The binder covers a face of the C2 domain of Caenorhabditis elegans 1-phosphatidylinositol 4,5-bisphosphate phosphodiesterase epsilon-1, where strands carrying both greasy and charged side chains are bordered by loops and short helices. The binder is a nanobody, numbered sequentially along its chain. All structures and changes in binding described here are predicted, not measured.

Target sequence: LLYNKFLPLSKDIAGHSALLLNLTIISGQHVYPNTHYASLYVEIEVIGIHNDCVREKSKVVQRNSVNPIWNHTTQLRIACVDLAFLRIAVCDSGQNGRVVAHRVVPVKCIRPGFRHLPLRTPTNLPI

Starting nanobody: DVQLQASGGGSVQAGGSLRLSCVASQNILIFYVMGWYRQVPGSQRERVALIIKGKTDYAGSVEGRFTISRDNAKNSIYLQMNNLKPEDSAVYYCRALGEWDYWGQGTQVTVSS

Computed backbone of the complex, before any changes:
Amino acid sequence: LLYNKFLPLSKDIAGHSALLLNLTIISGQHVYPNTHYASLYVEIEVIGIHNDCVREKSKVVQRNSVNPIWNHTTQLRIACVDLAFLRIAVCDSGQNGRVVAHRVVPVKCIRPGFRHLPLRTPTNLPI
Amino acid sequence: DVQLQASGGGSVQAGGSLRLSCVASQNILIFYVMGWYRQVPGSQRERVALIIKGKTDYAGSVEGRFTISRDNAKNSIYLQMNNLKPEDSAVYYCRALGEWDYWGQGTQVTVSS
């Protein structure tokens, strides 16, 4: 069977003294193996120096774990890009926010435009 | 998979010291970030100290008192906590972030006045 993952990122990267990341998490595709009707949200975390750390949650998409659409836009200000990591996690609202898939990306590797972000499961398997 | 075992907590009087240890079941060089968080009941976990690409970063409330370190040969990180205050009382969790996000089980630190 063919897995297709689609998590497009749309962002504007501003200036060299502070990175301004305008990030949109549009949708997922087949993000929860073996389940069709979980209610999912996305957690966005920046990990880095103290002032760069942030954690946000999207809305919950009810009973759709196949191709949920979140359309969550956030603006992230990152002062120390070299030490910053972006963590995108898909969480099951029905299981107290249990993380079902995630990906960690160095912020310096993020490029503007639509991007597909492959996620990993809790057993560290690509989906 | 990776398991993190935290230890070294206990009870001390204010002004005392403790050293926390976190042992990973795998080579810690695979992680982008390792560090310590703490949580008191009813609150969210707060960041205490991180190692990111060999550089350390501390929460303002612990800077100058706590020191995070790494021993690659023992697959371990440590948190040396000096001049402890009652507000440092919490469960301390180690975190290792790589291809996945791993947390230890926590170790209780209690500082009495």

Each variant is compared with the template, the best design up to that point. Substitutions are always in the binder.

Y32R/I52L alters CDR1 Tyr32, which lies against target Phe85 and Val104, and CDR2 Ile52, which meets target Gly48 and Leu83. As a result of the pair, predicted affinity decreases. Leu52 adds target Ile49, but Arg32 keeps only Phe85, and binder Val33 loses target Ile47. A charge may suit this greasy patch poorly, though neither substitution is isolated.

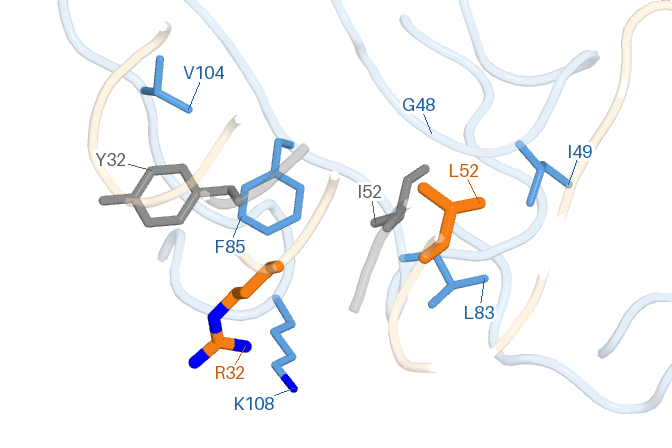
Y32R/I52L near target Leu83, Phe85 and Val104, with old side chains gray, new ones orange and target residues blue. Throughout, dashed lines are the polar contacts of just the one model drawn; the discussion ignores those that don't recur across predictions.

R95S/L97A changes two CDR3 residues: Arg95 forms a salt bridge with target Glu45, and Leu97 rests on target Ile47 and Val104. The variant is predicted to bind far less strongly than the template. It cannot be placed reliably on the target, plausibly because a charge pair and hydrophobic cover go together.

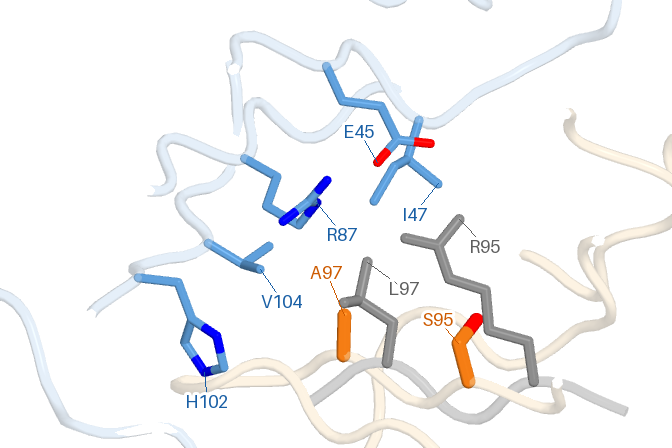
R95S/L97A with target Glu45, Ile47 and Val104.

K55Y/D101E replaces CDR2 Lys55, which touches target Leu83, and CDR3 Asp101, which pairs with target Arg87. The change is predicted to stabilize binding, and the variant becomes the template. Tyr55 covers target Ile49 as well as Leu83 and hydrogen-bonds to the backbone of target His50. Glu101 keeps the Arg87 salt bridge, and binder Glu99 gains one with target Arg103. The tyrosine's new contacts are a plausible cause, but either substitution could contribute.

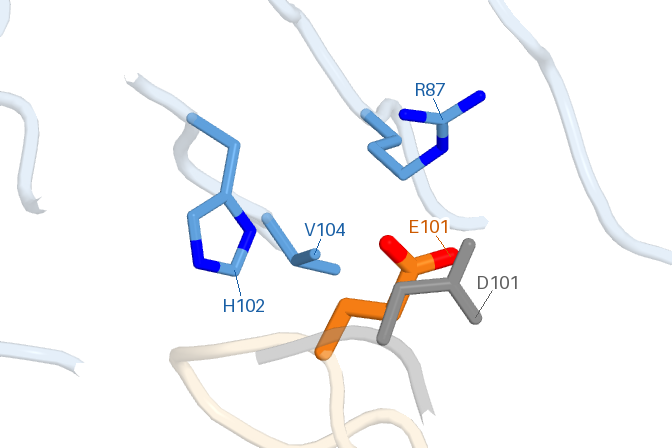
D101E with target Arg87, His102 and Val104.

Y55F removes the hydroxyl from the ring that lies between target Ile49 and Leu83 and bonds to the His50 backbone. The computed verdict is detrimental. Phe55 keeps the hydrophobic contacts but loses that bond, and binder Glu99 loses its links to target Arg103 and Val104. The hydroxyl probably helps hold the ring in register.

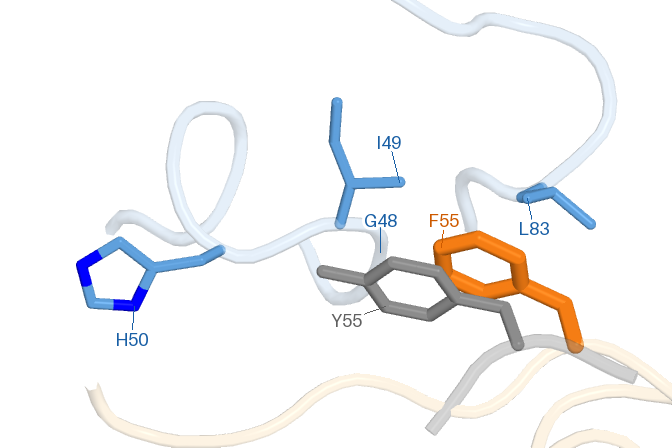
Y55F with target Ile49, His50 and Leu83.

W100D/E101Q replaces CDR3 Trp100, which spreads over target His102, Arg103, Leu119, Arg120 and Asn124, along with Glu101, the partner of target Arg87. After these substitutions, predicted affinity is lower. Both new residues contact only target His102, with Asp100 hydrogen-bonding to it. That bond apparently cannot repay the combined loss of a broad nonpolar surface and a salt bridge.

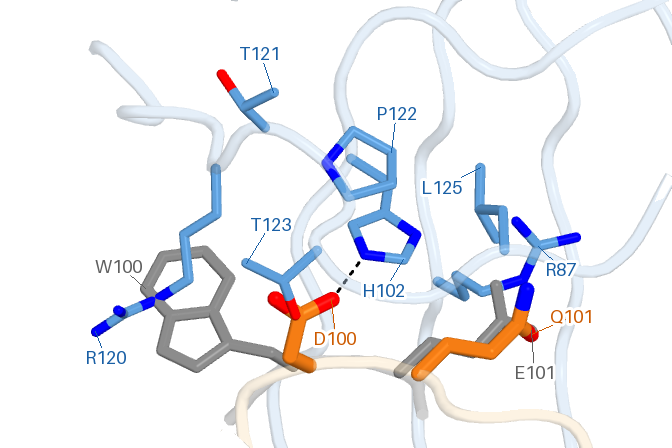
W100D/E101Q with target Arg87, His102 and Arg120.

K53D reverses the charge of CDR2 Lys53, which sits near the like-charged target Lys108. Predicted affinity holds, and the template is unchanged. Asp53 makes no lasting contact, which suggests that the position is exposed and the repulsion costs little.

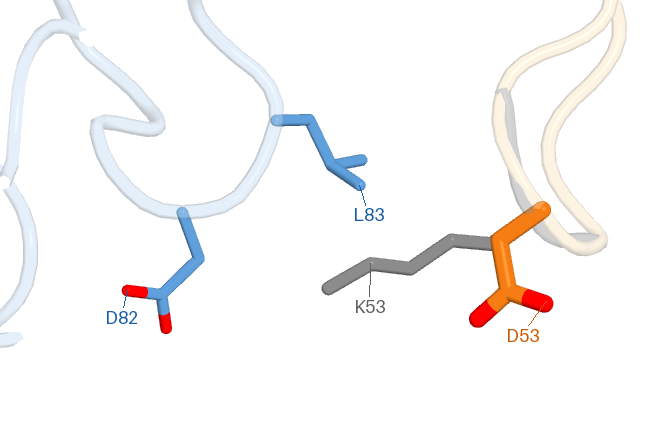
K53D with target Asp82 and Leu83.

R95S/W100D takes away the arginine paired with target Glu45 and the tryptophan lying across target His102 and Arg120. Modelled binding is far weaker than the template's, and no dependable arrangement of the complex emerges. Asp100 still allowed one in W100D/E101Q, so suspicion falls on the loss of Arg95, although it is not tested alone here.

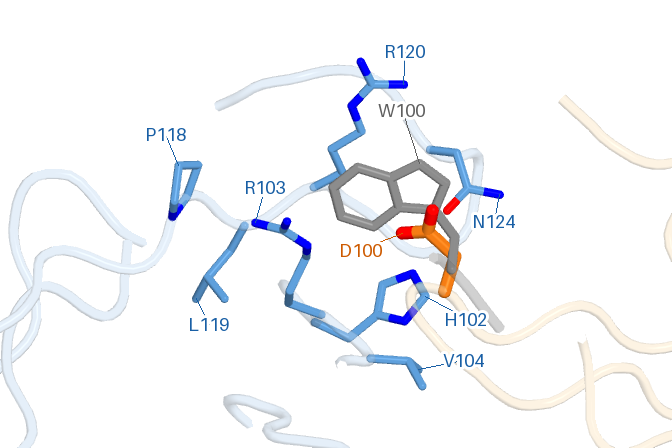
W100D, with the variant laid onto the earlier design's pose, beside target His102, Arg103 and Arg120.

Y32G strips away the CDR1 ring that contacts target Phe85, Val104 and Pro106. The change is predicted to be stabilizing for binding, and this variant is the new template. Gly32 only grazes Phe85, and no contact is gained, so the contacts do not explain the result. Glycine may relieve crowding or allow a backbone shape that suits the loop.

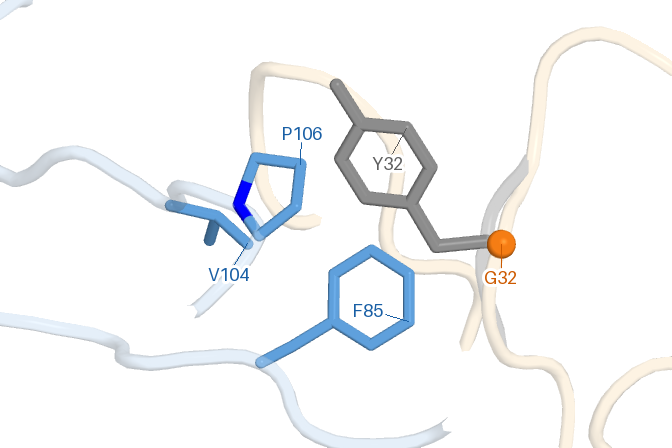
Y32G with target Phe85, Val104 and Pro106.

D57R replaces CDR2 Asp57, which touches and hydrogen-bonds to target His50. The prediction rates it detrimental. Arg57 still meets the histidine but makes no hydrogen bond, so a short acceptor probably suits this spot better than a long, positive donor.

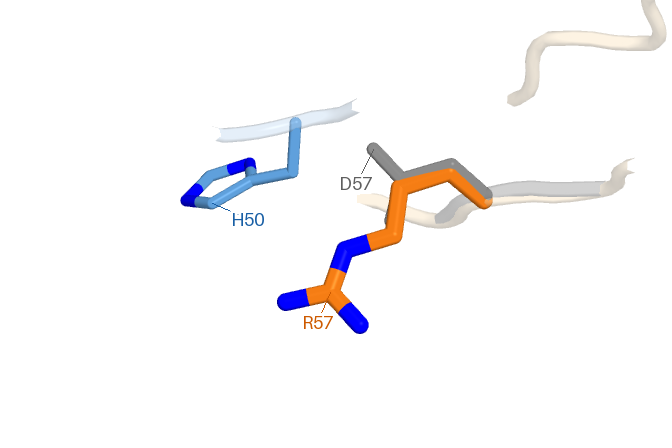
D57R at target His50, with the old binder laid onto the new pose.

L50V shortens CDR2 Leu50, which leans on target Ile47. After the substitution, predicted affinity is about the same, and the template stays. Val50 no longer reaches the target. Its contact seems dispensable, perhaps because binder Val33 and Leu97 also cover Ile47.

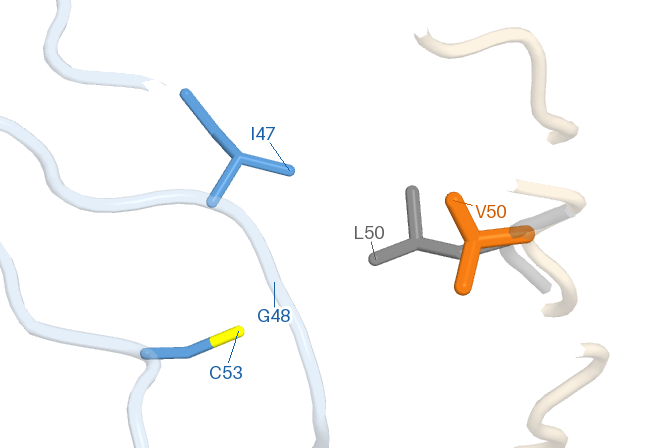
L50V with target Ile47, Gly48 and Cys53.

R95Y puts an aromatic ring in place of the arginine that bridges to target Glu45 and lies near target Arg87. As a result, predicted affinity decreases sharply. Tyr95 merely brushes target Ile47, the salt bridge is gone, and binder Val33 and Leu50 also lose Ile47. This single substitution isolates Arg95, and suggests that its pairing with Glu45 far outweighs any repulsion from Arg87.

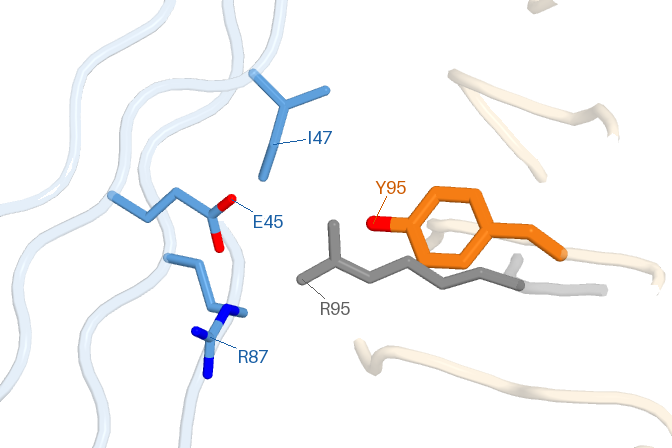
R95Y with target Glu45, Ile47 and Arg87.

Y55W/R95Y enlarges the ring that meets target Ile49, His50 and Leu83, while replacing the partner of target Glu45. The variant is expected to bind far less strongly than the template. Its position on the target is uncertain. R95Y is already very costly alone, so little can be learned about Trp55.

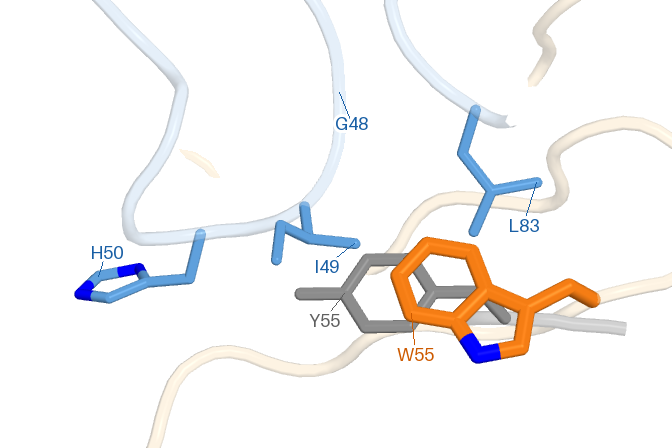
Y55W with target Ile49, His50 and Leu83.

G32R installs a long, charged side chain where glycine just skims target Phe85. The computed effect on binding is destabilizing. Arg32 makes fuller contact with Phe85, but binder Val33 loses target Ile47, as it does in Y32R/I52L. A side chain here may push its neighbour out of place.

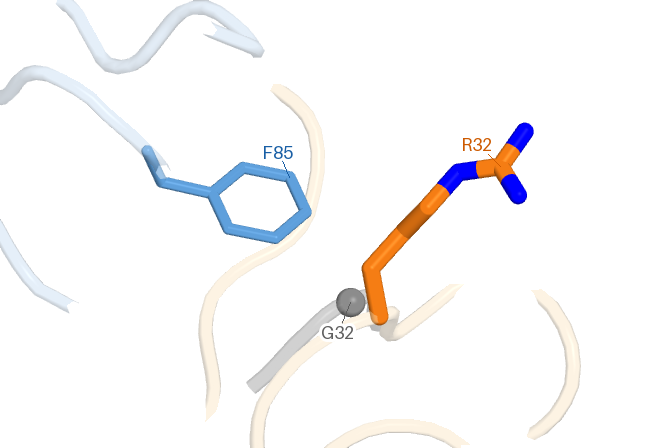
G32R beside target Phe85.

G32V tries a small, branched hydrophobe at the same glycine next to target Phe85. The predicted verdict is strongly detrimental. Val32 reaches Phe85, but the binder shifts: its Val33, Leu50 and Ile52 lose target Phe85, Ile47 and Leu83, respectively. Valine costs more than the larger arginine, so size alone is not the explanation. Branching next to the backbone may oppose a loop shape that glycine adopts easily.

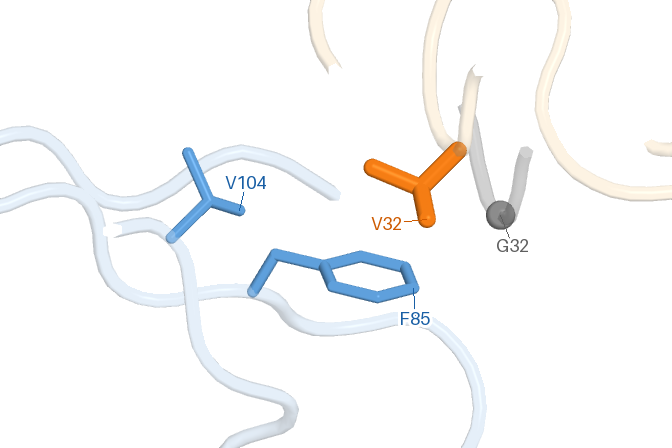
G32V with target Phe85 and Val104.

L50Q/D57T changes the leucine against target Ile47 and the aspartate bonded to target His50. With both in place, predicted affinity is lower. Gln50 finds a hydrogen bond to the backbone of target Gly48, but Thr57 loses touch with the target, and binder Tyr55 loses its bond to the His50 backbone. The weakened hold on His50 is a likely cause, in line with D57R, though Gln50 may share the cost.

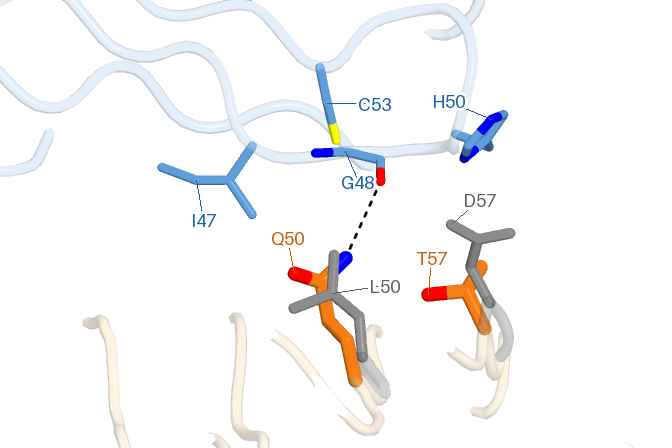
L50Q/D57T with target Ile47, Gly48 and His50.

E101L replaces the glutamate that pairs with target Arg87 and bonds through its backbone to target His102. Predicted affinity falls steeply, and the binder has no well-defined placement. Leucine is of similar size but cannot pair with arginine. The milder loss with W100D/E101Q, on an earlier template, hints that polarity matters here as well as charge.

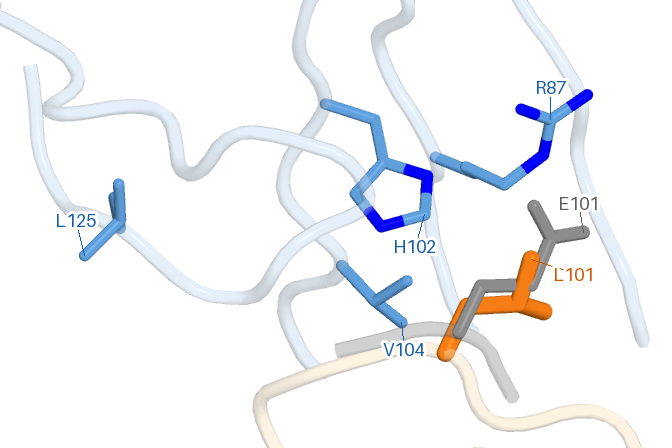
E101L with target Arg87, His102 and Val104.

W100Y offers a smaller ring to target His102, Arg103, Leu119 and Arg120, all of which Trp100 contacts. The variant is predicted to bind about as strongly as the template, which is retained. Tyr100 keeps all of these except Leu119, while binder Glu99 loses its salt bridge to Arg103. The full bulk of tryptophan appears unnecessary.

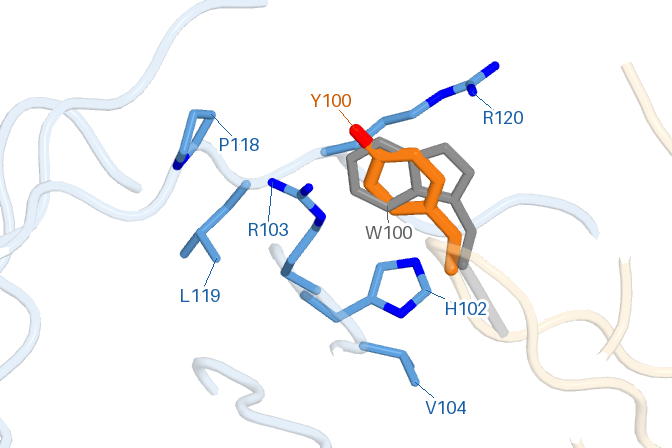
W100Y with target His102, Arg103, Leu119 and Arg120.

W100I puts an aliphatic side chain in place of the same tryptophan, over target His102, Arg103, Leu119 and Arg120. The change is modelled as stabilizing for binding, and the variant becomes the template. Ile100 keeps His102 and Arg120 and trades the others for target Asn124. Binder Glu101 lies against target Arg87 and away from the like-charged Glu45. A compact hydrophobe may let CDR3 settle better, despite the loss of the bridge from binder Glu99 to Arg103.

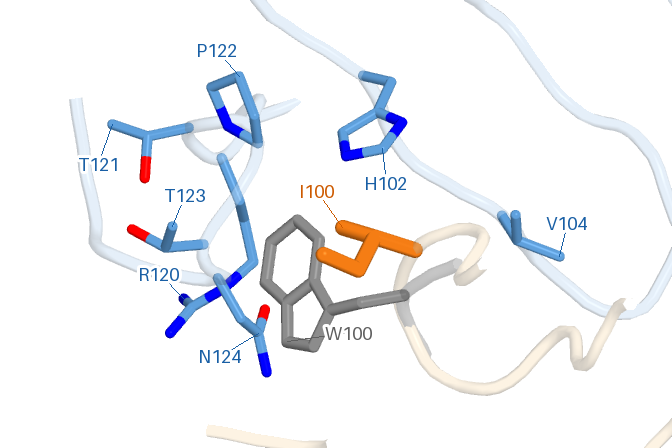
W100I with target His102, Arg120 and Asn124.

Y102G removes the side chain of CDR3 Tyr102, which has only a glancing contact with target Asn124. The computed verdict is strongly detrimental. Gly102 makes no stable contact, but so small a loss does not account for the result. The tyrosine may support the CDR3 loop, which glycine would leave more flexible.

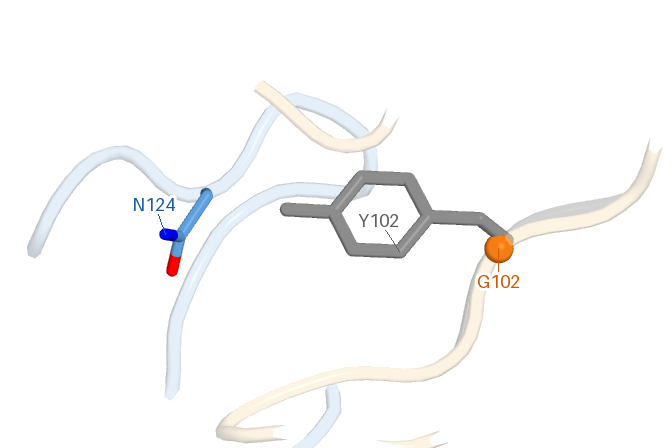
Y102G beside target Asn124.

The best design overall is the W100I variant, which carries Y32G/K55Y/W100I/D101E relative to the start. It is predicted to bind far better than the starting nanobody, with a confidently modelled interface.

Final nanobody: DVQLQASGGGSVQAGGSLRLSCVASQNILIFGVMGWYRQVPGSQRERVALIIKGYTDYAGSVEGRFTISRDNAKNSIYLQMNNLKPEDSAVYYCRALGEIEYWGQGTQVTVSS

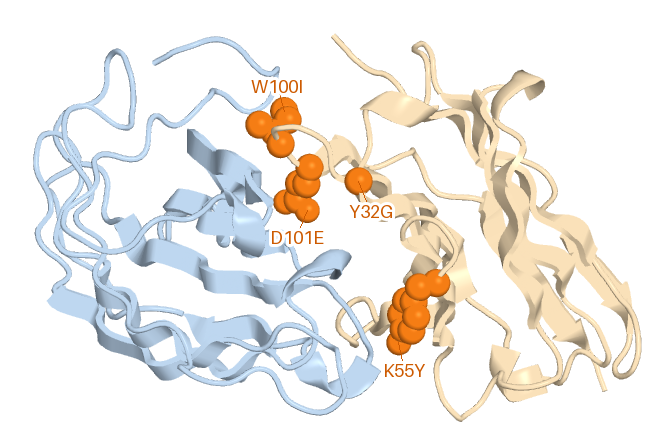
The final complex, with the target pale blue, the binder pale orange and side chains that differ from the start as orange spheres.

The predictions favor a binder that answers both charges on the target's strands, with Arg95 facing target Glu45 and an acid at 101 facing target Arg87. Next to these, binder Val33 and Leu97 cover the hydrophobic patch of target Ile47, Phe85 and Val104, although neither is tested alone. In CDR2, they favor Tyr55, with its ring against target Ile49 and Leu83 and its hydroxyl toward the His50 backbone, and Asp57 as a hydrogen-bond partner for His50. Position 100 does best with a compact hydrophobe against target His102, Arg120 and Asn124.

Glycine is preferred at binder position 32, and tyrosine is worth keeping at 102, though both make little direct contact. Valine at 50 and aspartate at 53 are tolerated. The changes predicted to be most costly, and so the ones to avoid, are replacing Arg95, putting leucine at 101, putting valine at 32 and cutting Tyr102 back to glycine.